Biochemist: The target is a DUF7344 domain-containing protein from an unclassified Haladaptatus, possibly just one domain, and the binder is a 64-residue minibinder.

Target: MPNSDNYHAPTLALGTAFELLANPMRRQVIYYLRESGQDVASVDELVECVHAETSVVNAPERARVGLVHRHLPKLADHGVIEFDSRSETVRYRDGHRLGAVVAFAAEHER

Starting binder: MSEELAKAFAKFLSGVSGRSEESFREVVEMLEELGLSPEEILELFRSSGENYARRYREYLSLRQ

This is the structural model for those sequences.
């Protein structure tokens, strides 16, 4: 029985998980990344997703500013994503504790 | 239970969910999946201003 004990990676602090998911733009980013099946998503994809799914702004440029300068860096600082600002690409990091919070949020707002 | 956790939890819930019976059970299930003990869940409800604490005590008594 070689089965590894698959303890999930160390998890985000619980308060941080709630804080990160309190913002609708950050929630939409995470929903998209978890559902897309892609290893890497572009910032352009995320801007389109957030603009379409939130009431934050009518203009994609405002969504882009918020994502690039505030939300993506915040998610990256806490290890939820990898954000490469030079190539404008994002990779989702496995967040097992975050997953339970995301599942709850997705069910209640969509 | 830290004040910061309670504030973050309350803010998250206010942004996501309505206050329905289905929400209560799903909130509890989420917190259990996150590994919180019954004592931690009860304290979180009290500290965050959610009025789920009495319902949670009833929930626990009905399970066991």
């Amino acid at each position: 029985m070689p089965n590894s004990d698959n303890y999930h990676a160390p998890t985000l602090a619980l308060g941080t998980a709630f804080e990160l998911l309190a913002n609708p733009m950050r929630r939409q980013v995470i929903y998209y990344l978890r559902e897309s099946g892609q290893d890497v998503a572009s910032v352009d994809e995320l801007v389109e997703c957030v603009h379409a799914e939130t009431s934050v702004v009518n203009a994609p440029e405002r969504a882009r500013v918020g994502l690039v300068h505030r939300h993506l860096p915040k998610l990256a600082d806490h290890g939820v994503i990898e954000f490469d600002s030079r190539s404008e690409t994002v990779r989702y990091r496995d967040g097992h504790r975050l997953g339970a919070v995301v599942a709850f949020a997705a069910e209640h707002e969509r | 239970m830290s004040e910061e956790l309670a504030k973050a939890f309350a803010k998250f819930l206010s942004g996501v969910s309505g206050r329905s019976e289905e929400s209560f059970r799903e909130v509890v299930e989420m917190l259990e999946e996150l590994g919180l003990s019954p004592e931690e869940i009860l304290e979180l409800f009290r500290s965050s201003g959610e009025n789920y604490a009495r319902r949670y005590r009833e929930y626990l008594s009905l399970r066991q």

Where is the site?

Structural biologist: On a mostly helical target surface spanning Leu14 to Arg27 and Arg97 to Glu109. The binder's first helix lies against target Phe18 and Ala22, and its second against target Ala100 and Phe104. Every structure and change in binding here is computed, with none confirmed by measurement.

Biochemist: The starting binder is our first incumbent. Suppose we introduce S17E and E26L.

Structural biologist: Binding is predicted to weaken. Binder position 17, in a loop, loses target His108. Leu26, in the second helix, removes a negative charge near target Glu107 but gives up Glu26's hydrogen bond to His108, which may outweigh that relief.

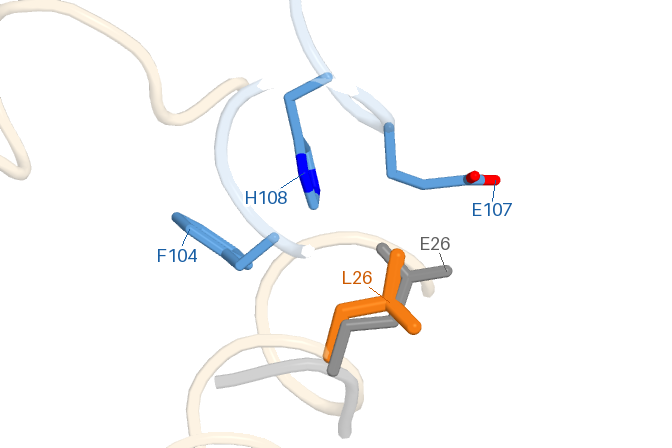
E26L beside target Phe104, Glu107 and His108, with the old side chain gray, the new one orange and target residues blue. The close-ups each come from a single predicted structure, whose polar contacts are dashed; the text goes by what most predictions agree on, which may be fewer bonds.

Biochemist: What is the impact of V16M, S17G, R25E and V27L?

Structural biologist: Predicted binding increases, making this the incumbent. Binder Met16 still meets target Arg27 and Ala105, and binder Leu27 still meets target Phe104. Binder Gly17 and Glu25 make no steady contact, while Ser23 gains a hydrogen bond to target His108. The longer nonpolar side chains may fit better, but no change is isolated.

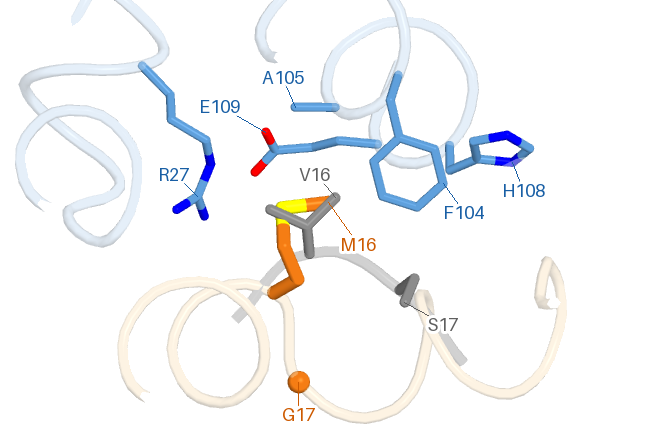
V16M and S17G with target Arg27, Phe104, Ala105, His108 and Glu109.

Biochemist: True or false: L5V with F9Q binds about as well as the incumbent.

Structural biologist: False; it is predicted to bind far worse. In the first helix, Val5 keeps target Leu14 but trades Phe18 for Gly15. Gln9 still reaches target Phe18, though a polar amide probably covers that ring less well than phenylalanine.

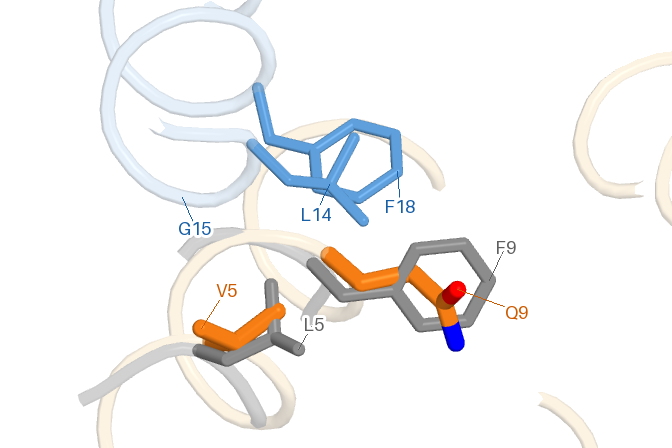
L5V and F9Q with target Leu14, Gly15 and Phe18.

Biochemist: What would happen with G15W and L27W?

Structural biologist: Binding would probably weaken sharply, and no reliable placement emerges. In the incumbent, binder Gly15 hydrogen-bonds through its backbone to target Arg27, and binder Leu27 rests on target Phe104. Either spot may lack room for tryptophan.

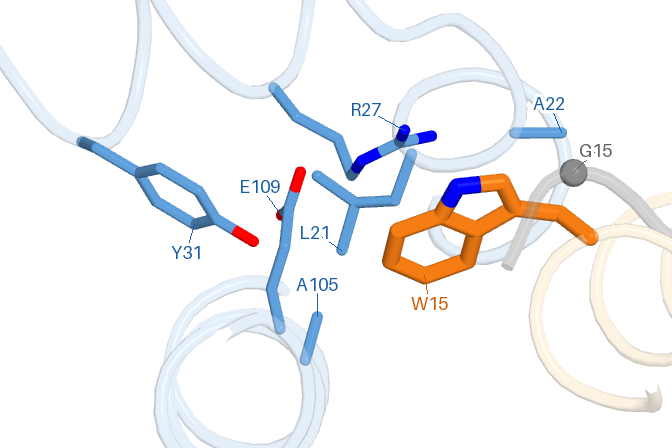
G15W with target Leu21, Ala22, Arg27, Tyr31, Ala105 and Glu109.

Biochemist: How do L5F, M30I, L31E and E33D affect binding?

Structural biologist: It falls steeply in the prediction, again without a trustworthy arrangement. Binder Leu5 had covered target Leu14 and Phe18; Met30, target Phe18, Ala100, Val101 and Phe104; and Glu33, target His96 and Ala100. Reshaping these side chains while charging binder position 31, which grazed Phe18, plausibly disrupts the nonpolar face.

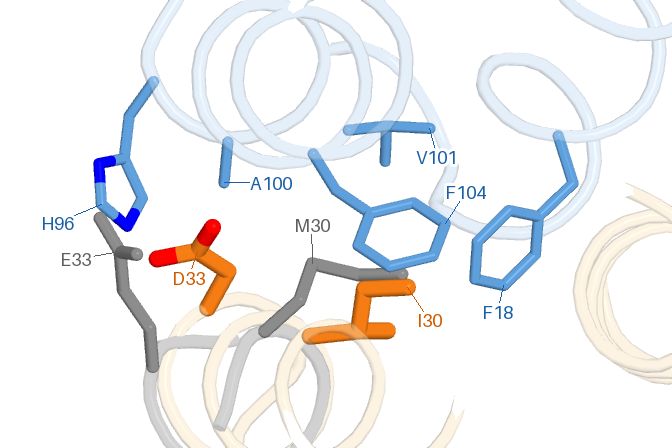
M30I and E33D, laid onto the incumbent's pose, with target Phe18, His96, Ala100, Val101 and Phe104.

Biochemist: Is F12L with M16N roughly equal to the incumbent?

Structural biologist: No, it is predicted to be far worse, and its position is uncertain. Binder Phe12 had joined both stretches of the site, touching target Phe18, Leu21, Val101, Phe104 and Ala105. Leucine may underfill that space, while Asn16 brings a shorter, polar group where methionine met target Arg27 and Ala105.

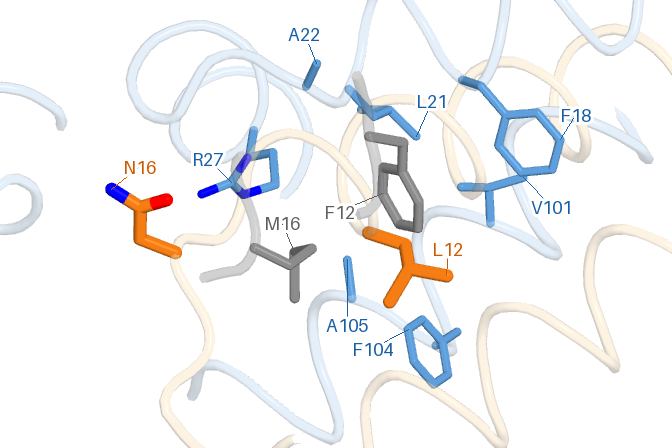
F12L and M16N, laid onto the incumbent's pose, with target Phe18, Leu21, Ala22, Arg27, Val101, Phe104 and Ala105.

Biochemist: Suppose the trial is L27M with E33M.

Structural biologist: Binding would likely weaken. Binder Met27 retains target Phe104, but Met33 loses target His96 and only brushes Ala100. That thinner contact could matter, as could methionine's greater flexibility.

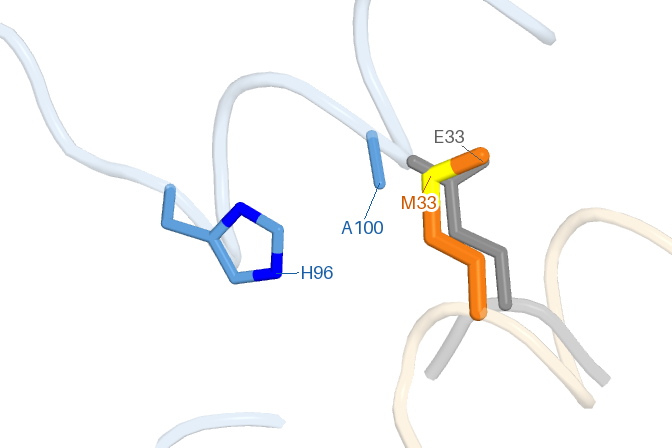
E33M with target His96 and Ala100.

Biochemist: What do M16W, S23R, E26F and L27G do?

Structural biologist: Predicted binding drops greatly. Binder Trp16 extends to target His108 and Glu109, and Phe26 keeps its predecessor's partners. However, binder Arg23 and Gly27 lose their hold, including the hydrogen bond from position 23 to His108. Binder Phe12 also leaves target Val101, Phe104 and Ala105, suggesting that central packing suffers.

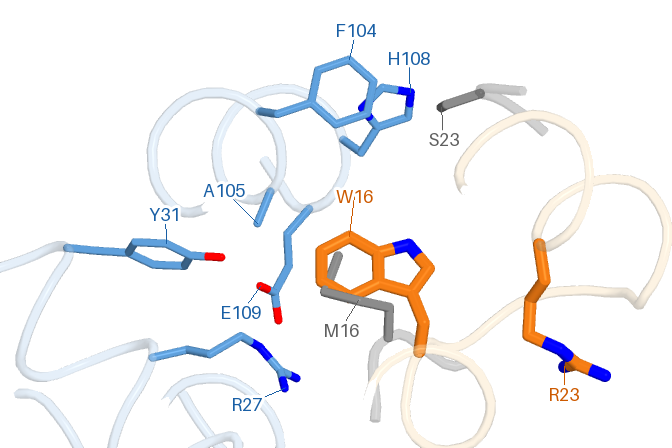
M16W and S23R with target Arg27, Tyr31, Phe104, Ala105, His108 and Glu109.

Biochemist: True or false: F9L, K11R, G15N and S20H leave binding about the same.

Structural biologist: False; it is computed to be much weaker. Binder Leu9 still meets target Phe18, and Arg11 still skims Ala22. Binder Asn15 adds Ala22 and keeps the backbone bond to target Arg27, while His20 loses a faint touch on target Phe104. These contacts do not explain so large a loss.

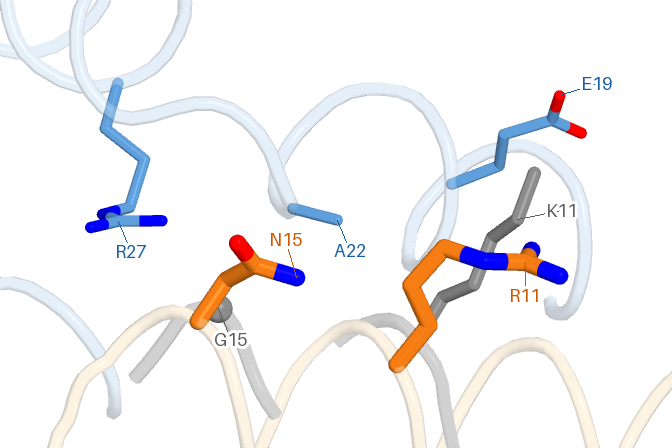
G15N and K11R with target Glu19, Ala22 and Arg27.

Biochemist: What if we introduce G18I and E26R?

Structural biologist: Binding would likely improve, and this becomes the incumbent. In the binder's loop, Ile18 reaches target Phe104 and His108, where glycine had no steady contact. Binder Arg26 gives up His108 but forms a salt bridge with target Glu107. Both plausibly help. The backbone bond from binder Gly15 to target Arg27 disappears, and one from binder Met16 to His108 appears.

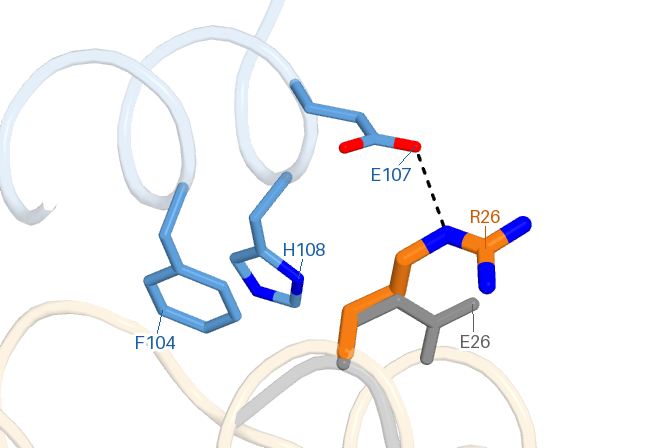
E26R with target Phe104, Glu107 and His108.

Biochemist: What is the effect of G15S and S48A?

Structural biologist: Predicted binding increases, so both are carried forward. Binder Gly15 only grazed target Arg27; serine hydrogen-bonds to it and to the backbone of target Ala22, nestling against that residue. Position 48, in the binder's third helix, makes no steady contact either way. Serine is the likelier contributor, though it is not isolated.

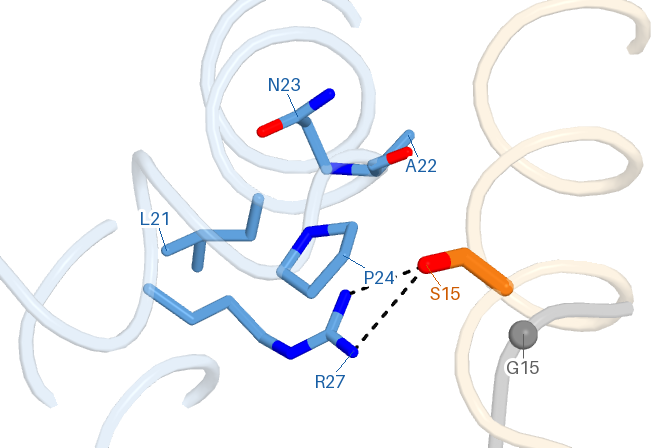
G15S with target Leu21, Ala22, Asn23, Pro24 and Arg27.

Biochemist: Does a variant with F12Y, R26K, M30A and E33D match the incumbent?

Structural biologist: No, its predicted binding is far worse. Binder Tyr12 loses target Phe104 and Ala105, perhaps because its hydroxyl suits that nonpolar space poorly. Binder Lys26 lacks the salt bridge, and Ala30 no longer reaches target Val101 or Phe104. Binder Asp33 remains marginal beside target Ala100.

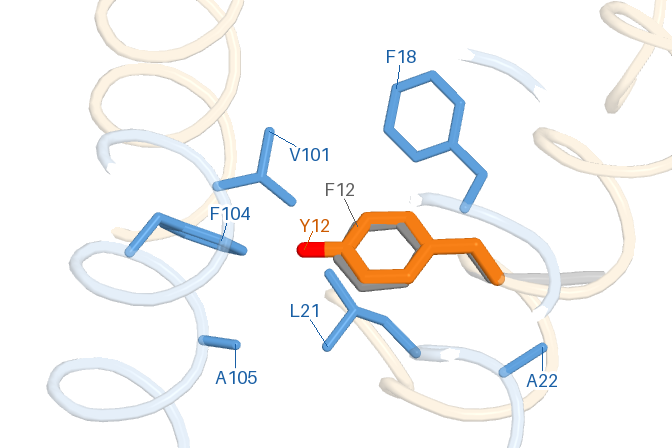
F12Y with target Phe18, Leu21, Ala22, Val101, Phe104 and Ala105.

Biochemist: Suppose we make F9Y, S15F, R26K and L27I.

Structural biologist: Binding would probably weaken greatly. Binder Phe15 touches target Ala22 but loses serine's hydrogen bonds, a plausible cost, and binder Gly17 loses a backbone bond to target His108. Binder Tyr9 and Ile27 keep their partners. Here Lys26 does bridge to target Glu107, so lysine can make that pairing.

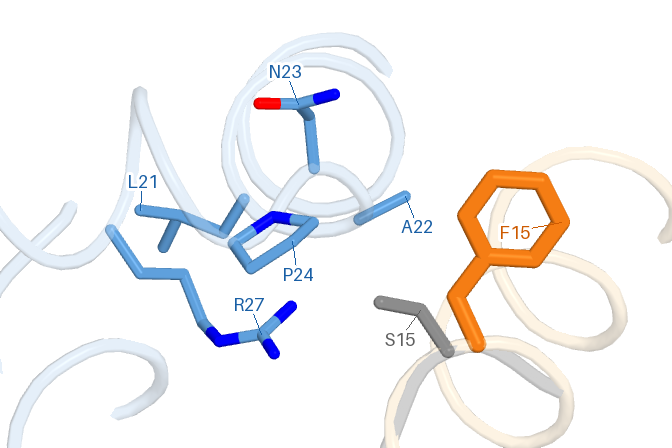
S15F with target Leu21, Ala22, Asn23, Pro24 and Arg27.

Biochemist: What impact do A8V, F9V, I18R and E33A have?

Structural biologist: Predicted binding decreases sharply. Binder Val8 keeps target Gly15, Phe18 and Glu19, and Val9 keeps Phe18, but binder Leu5 slips off that ring. Binder Arg18 abandons target Phe104 and His108, and Ala33 loses a slight touch on target Ala100. Poorer cover of both target phenylalanines may be responsible.

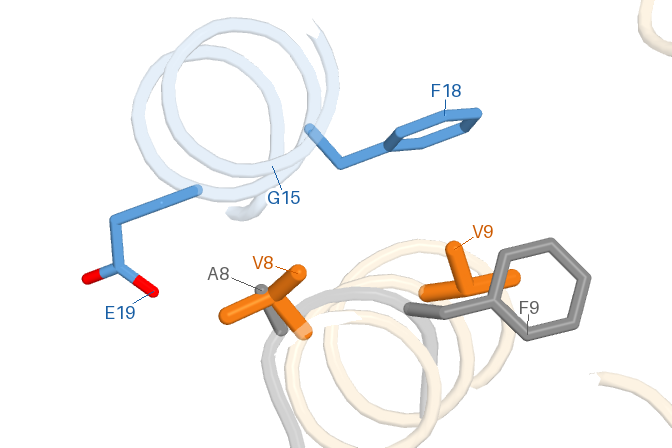
A8V and F9V with target Gly15, Phe18 and Glu19.

Biochemist: True or false: A8Q, S23L, R26Q and L31K make little difference.

Structural biologist: False; the prediction is far worse. Binder Gln8 retains only target Gly15, and Lys31 loses a light contact with target Phe18. Binder Leu23 trades the hydrogen bond to target His108 for contact with Phe104, and neutral Gln26 cannot form the salt bridge. The binder's backbone bonds to His108 also vanish, suggesting a loosened polar network.

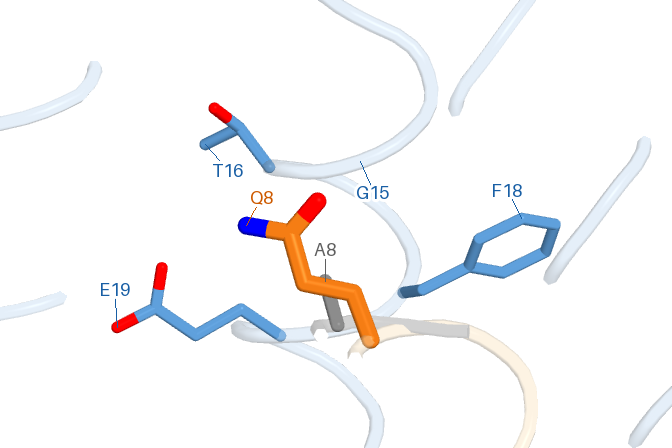
A8Q with target Gly15, Thr16, Phe18 and Glu19.

Biochemist: What would I18M with L27T do?

Structural biologist: Binding would likely be much weaker. Binder Met18 and Thr27 both still meet target Phe104, and Met18 keeps His108, so their partners do not explain it. Smaller, polar threonine may fit poorly. Elsewhere, binder Ala8 loses target Phe18 and Glu19, hinting at a shifted first helix.

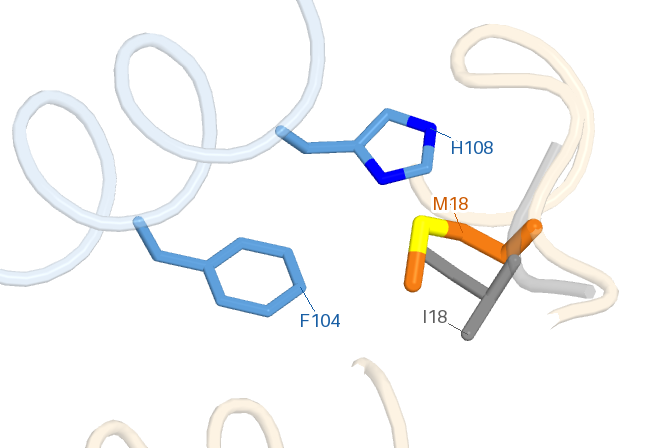
I18M with target Phe104 and His108.

Biochemist: How do M16V and L31M affect binding?

Structural biologist: Predicted binding is essentially unaffected, and the incumbent stays. Binder Val16 keeps target Arg27 and His108 but loses Ala105, Glu109 and the backbone bond to His108. Binder Met31 drops a faint contact with target Phe18. Methionine's extra reach at position 16 therefore seems dispensable here.

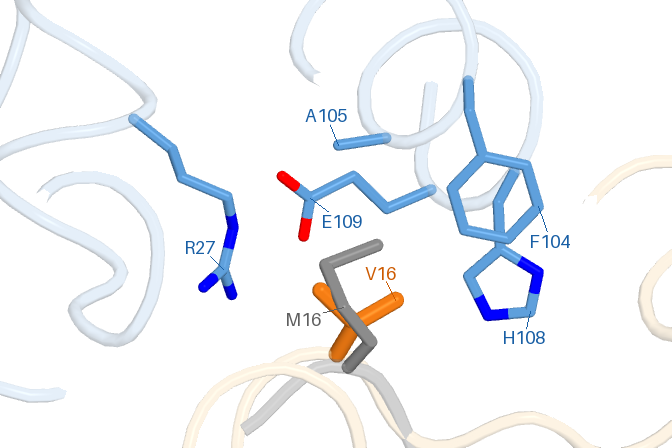
M16V with target Arg27, Phe104, Ala105, His108 and Glu109.

Biochemist: Is F9Y with E33I about equal to the incumbent?

Structural biologist: No, it is predicted to bind worse. Binder Tyr9 remains against target Phe18, and Ile33 loses a marginal contact with target Ala100. The added hydroxyl may be unwelcome, but the contacts do not settle the cause.

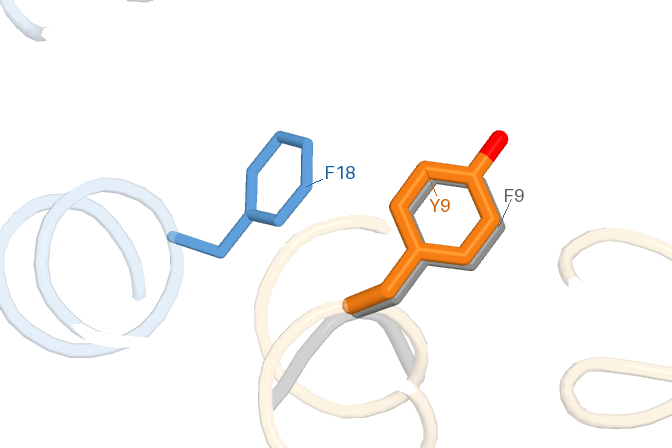
F9Y with target Phe18.

Biochemist: Which design is best overall?

Structural biologist: The one carrying G15S, V16M, S17G, G18I, R25E, E26R, V27L and S48A. It is predicted to bind far better than the start, with a confidently modelled interface.

Final binder: MSEELAKAFAKFLSSMGIRSEESFERLVEMLEELGLSPEEILELFRSAGENYARRYREYLSLRQ

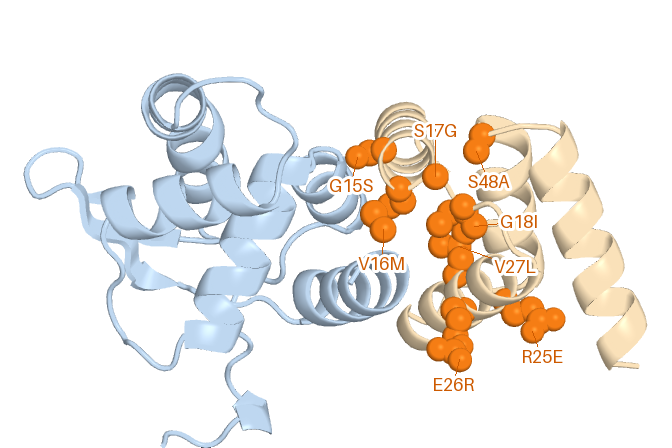
The final complex, with the target pale blue, the binder pale orange and side chains that differ from the start as orange spheres.

Biochemist: What does this target want from a binder?

Structural biologist: The predictions favor a nonpolar face over target Phe18 and Phe104. Binder Phe12 sits between them, with Leu5, small Ala8 and Phe9 on the Phe18 side, and Ile18, Leu27 and Met30 on the Phe104 side. Binder Leu34 and Leu36 cover target Leu14. Position 16 appears to accept methionine or valine.

Around that face, they favor well-placed polar partners: a small hydrogen-bonding serine at binder position 15 for target Ala22 and Arg27, binder Ser23 and nearby backbone groups for target His108, and arginine at binder position 26 for target Glu107. Binder Lys11 also pairs with target Glu19.

They disfavor replacing binder Phe9 or Phe12, putting bulk at position 15, shrinking positions 27 or 30, and charging positions 18 or 31. Because every trial combines changes, each individual preference remains an inference.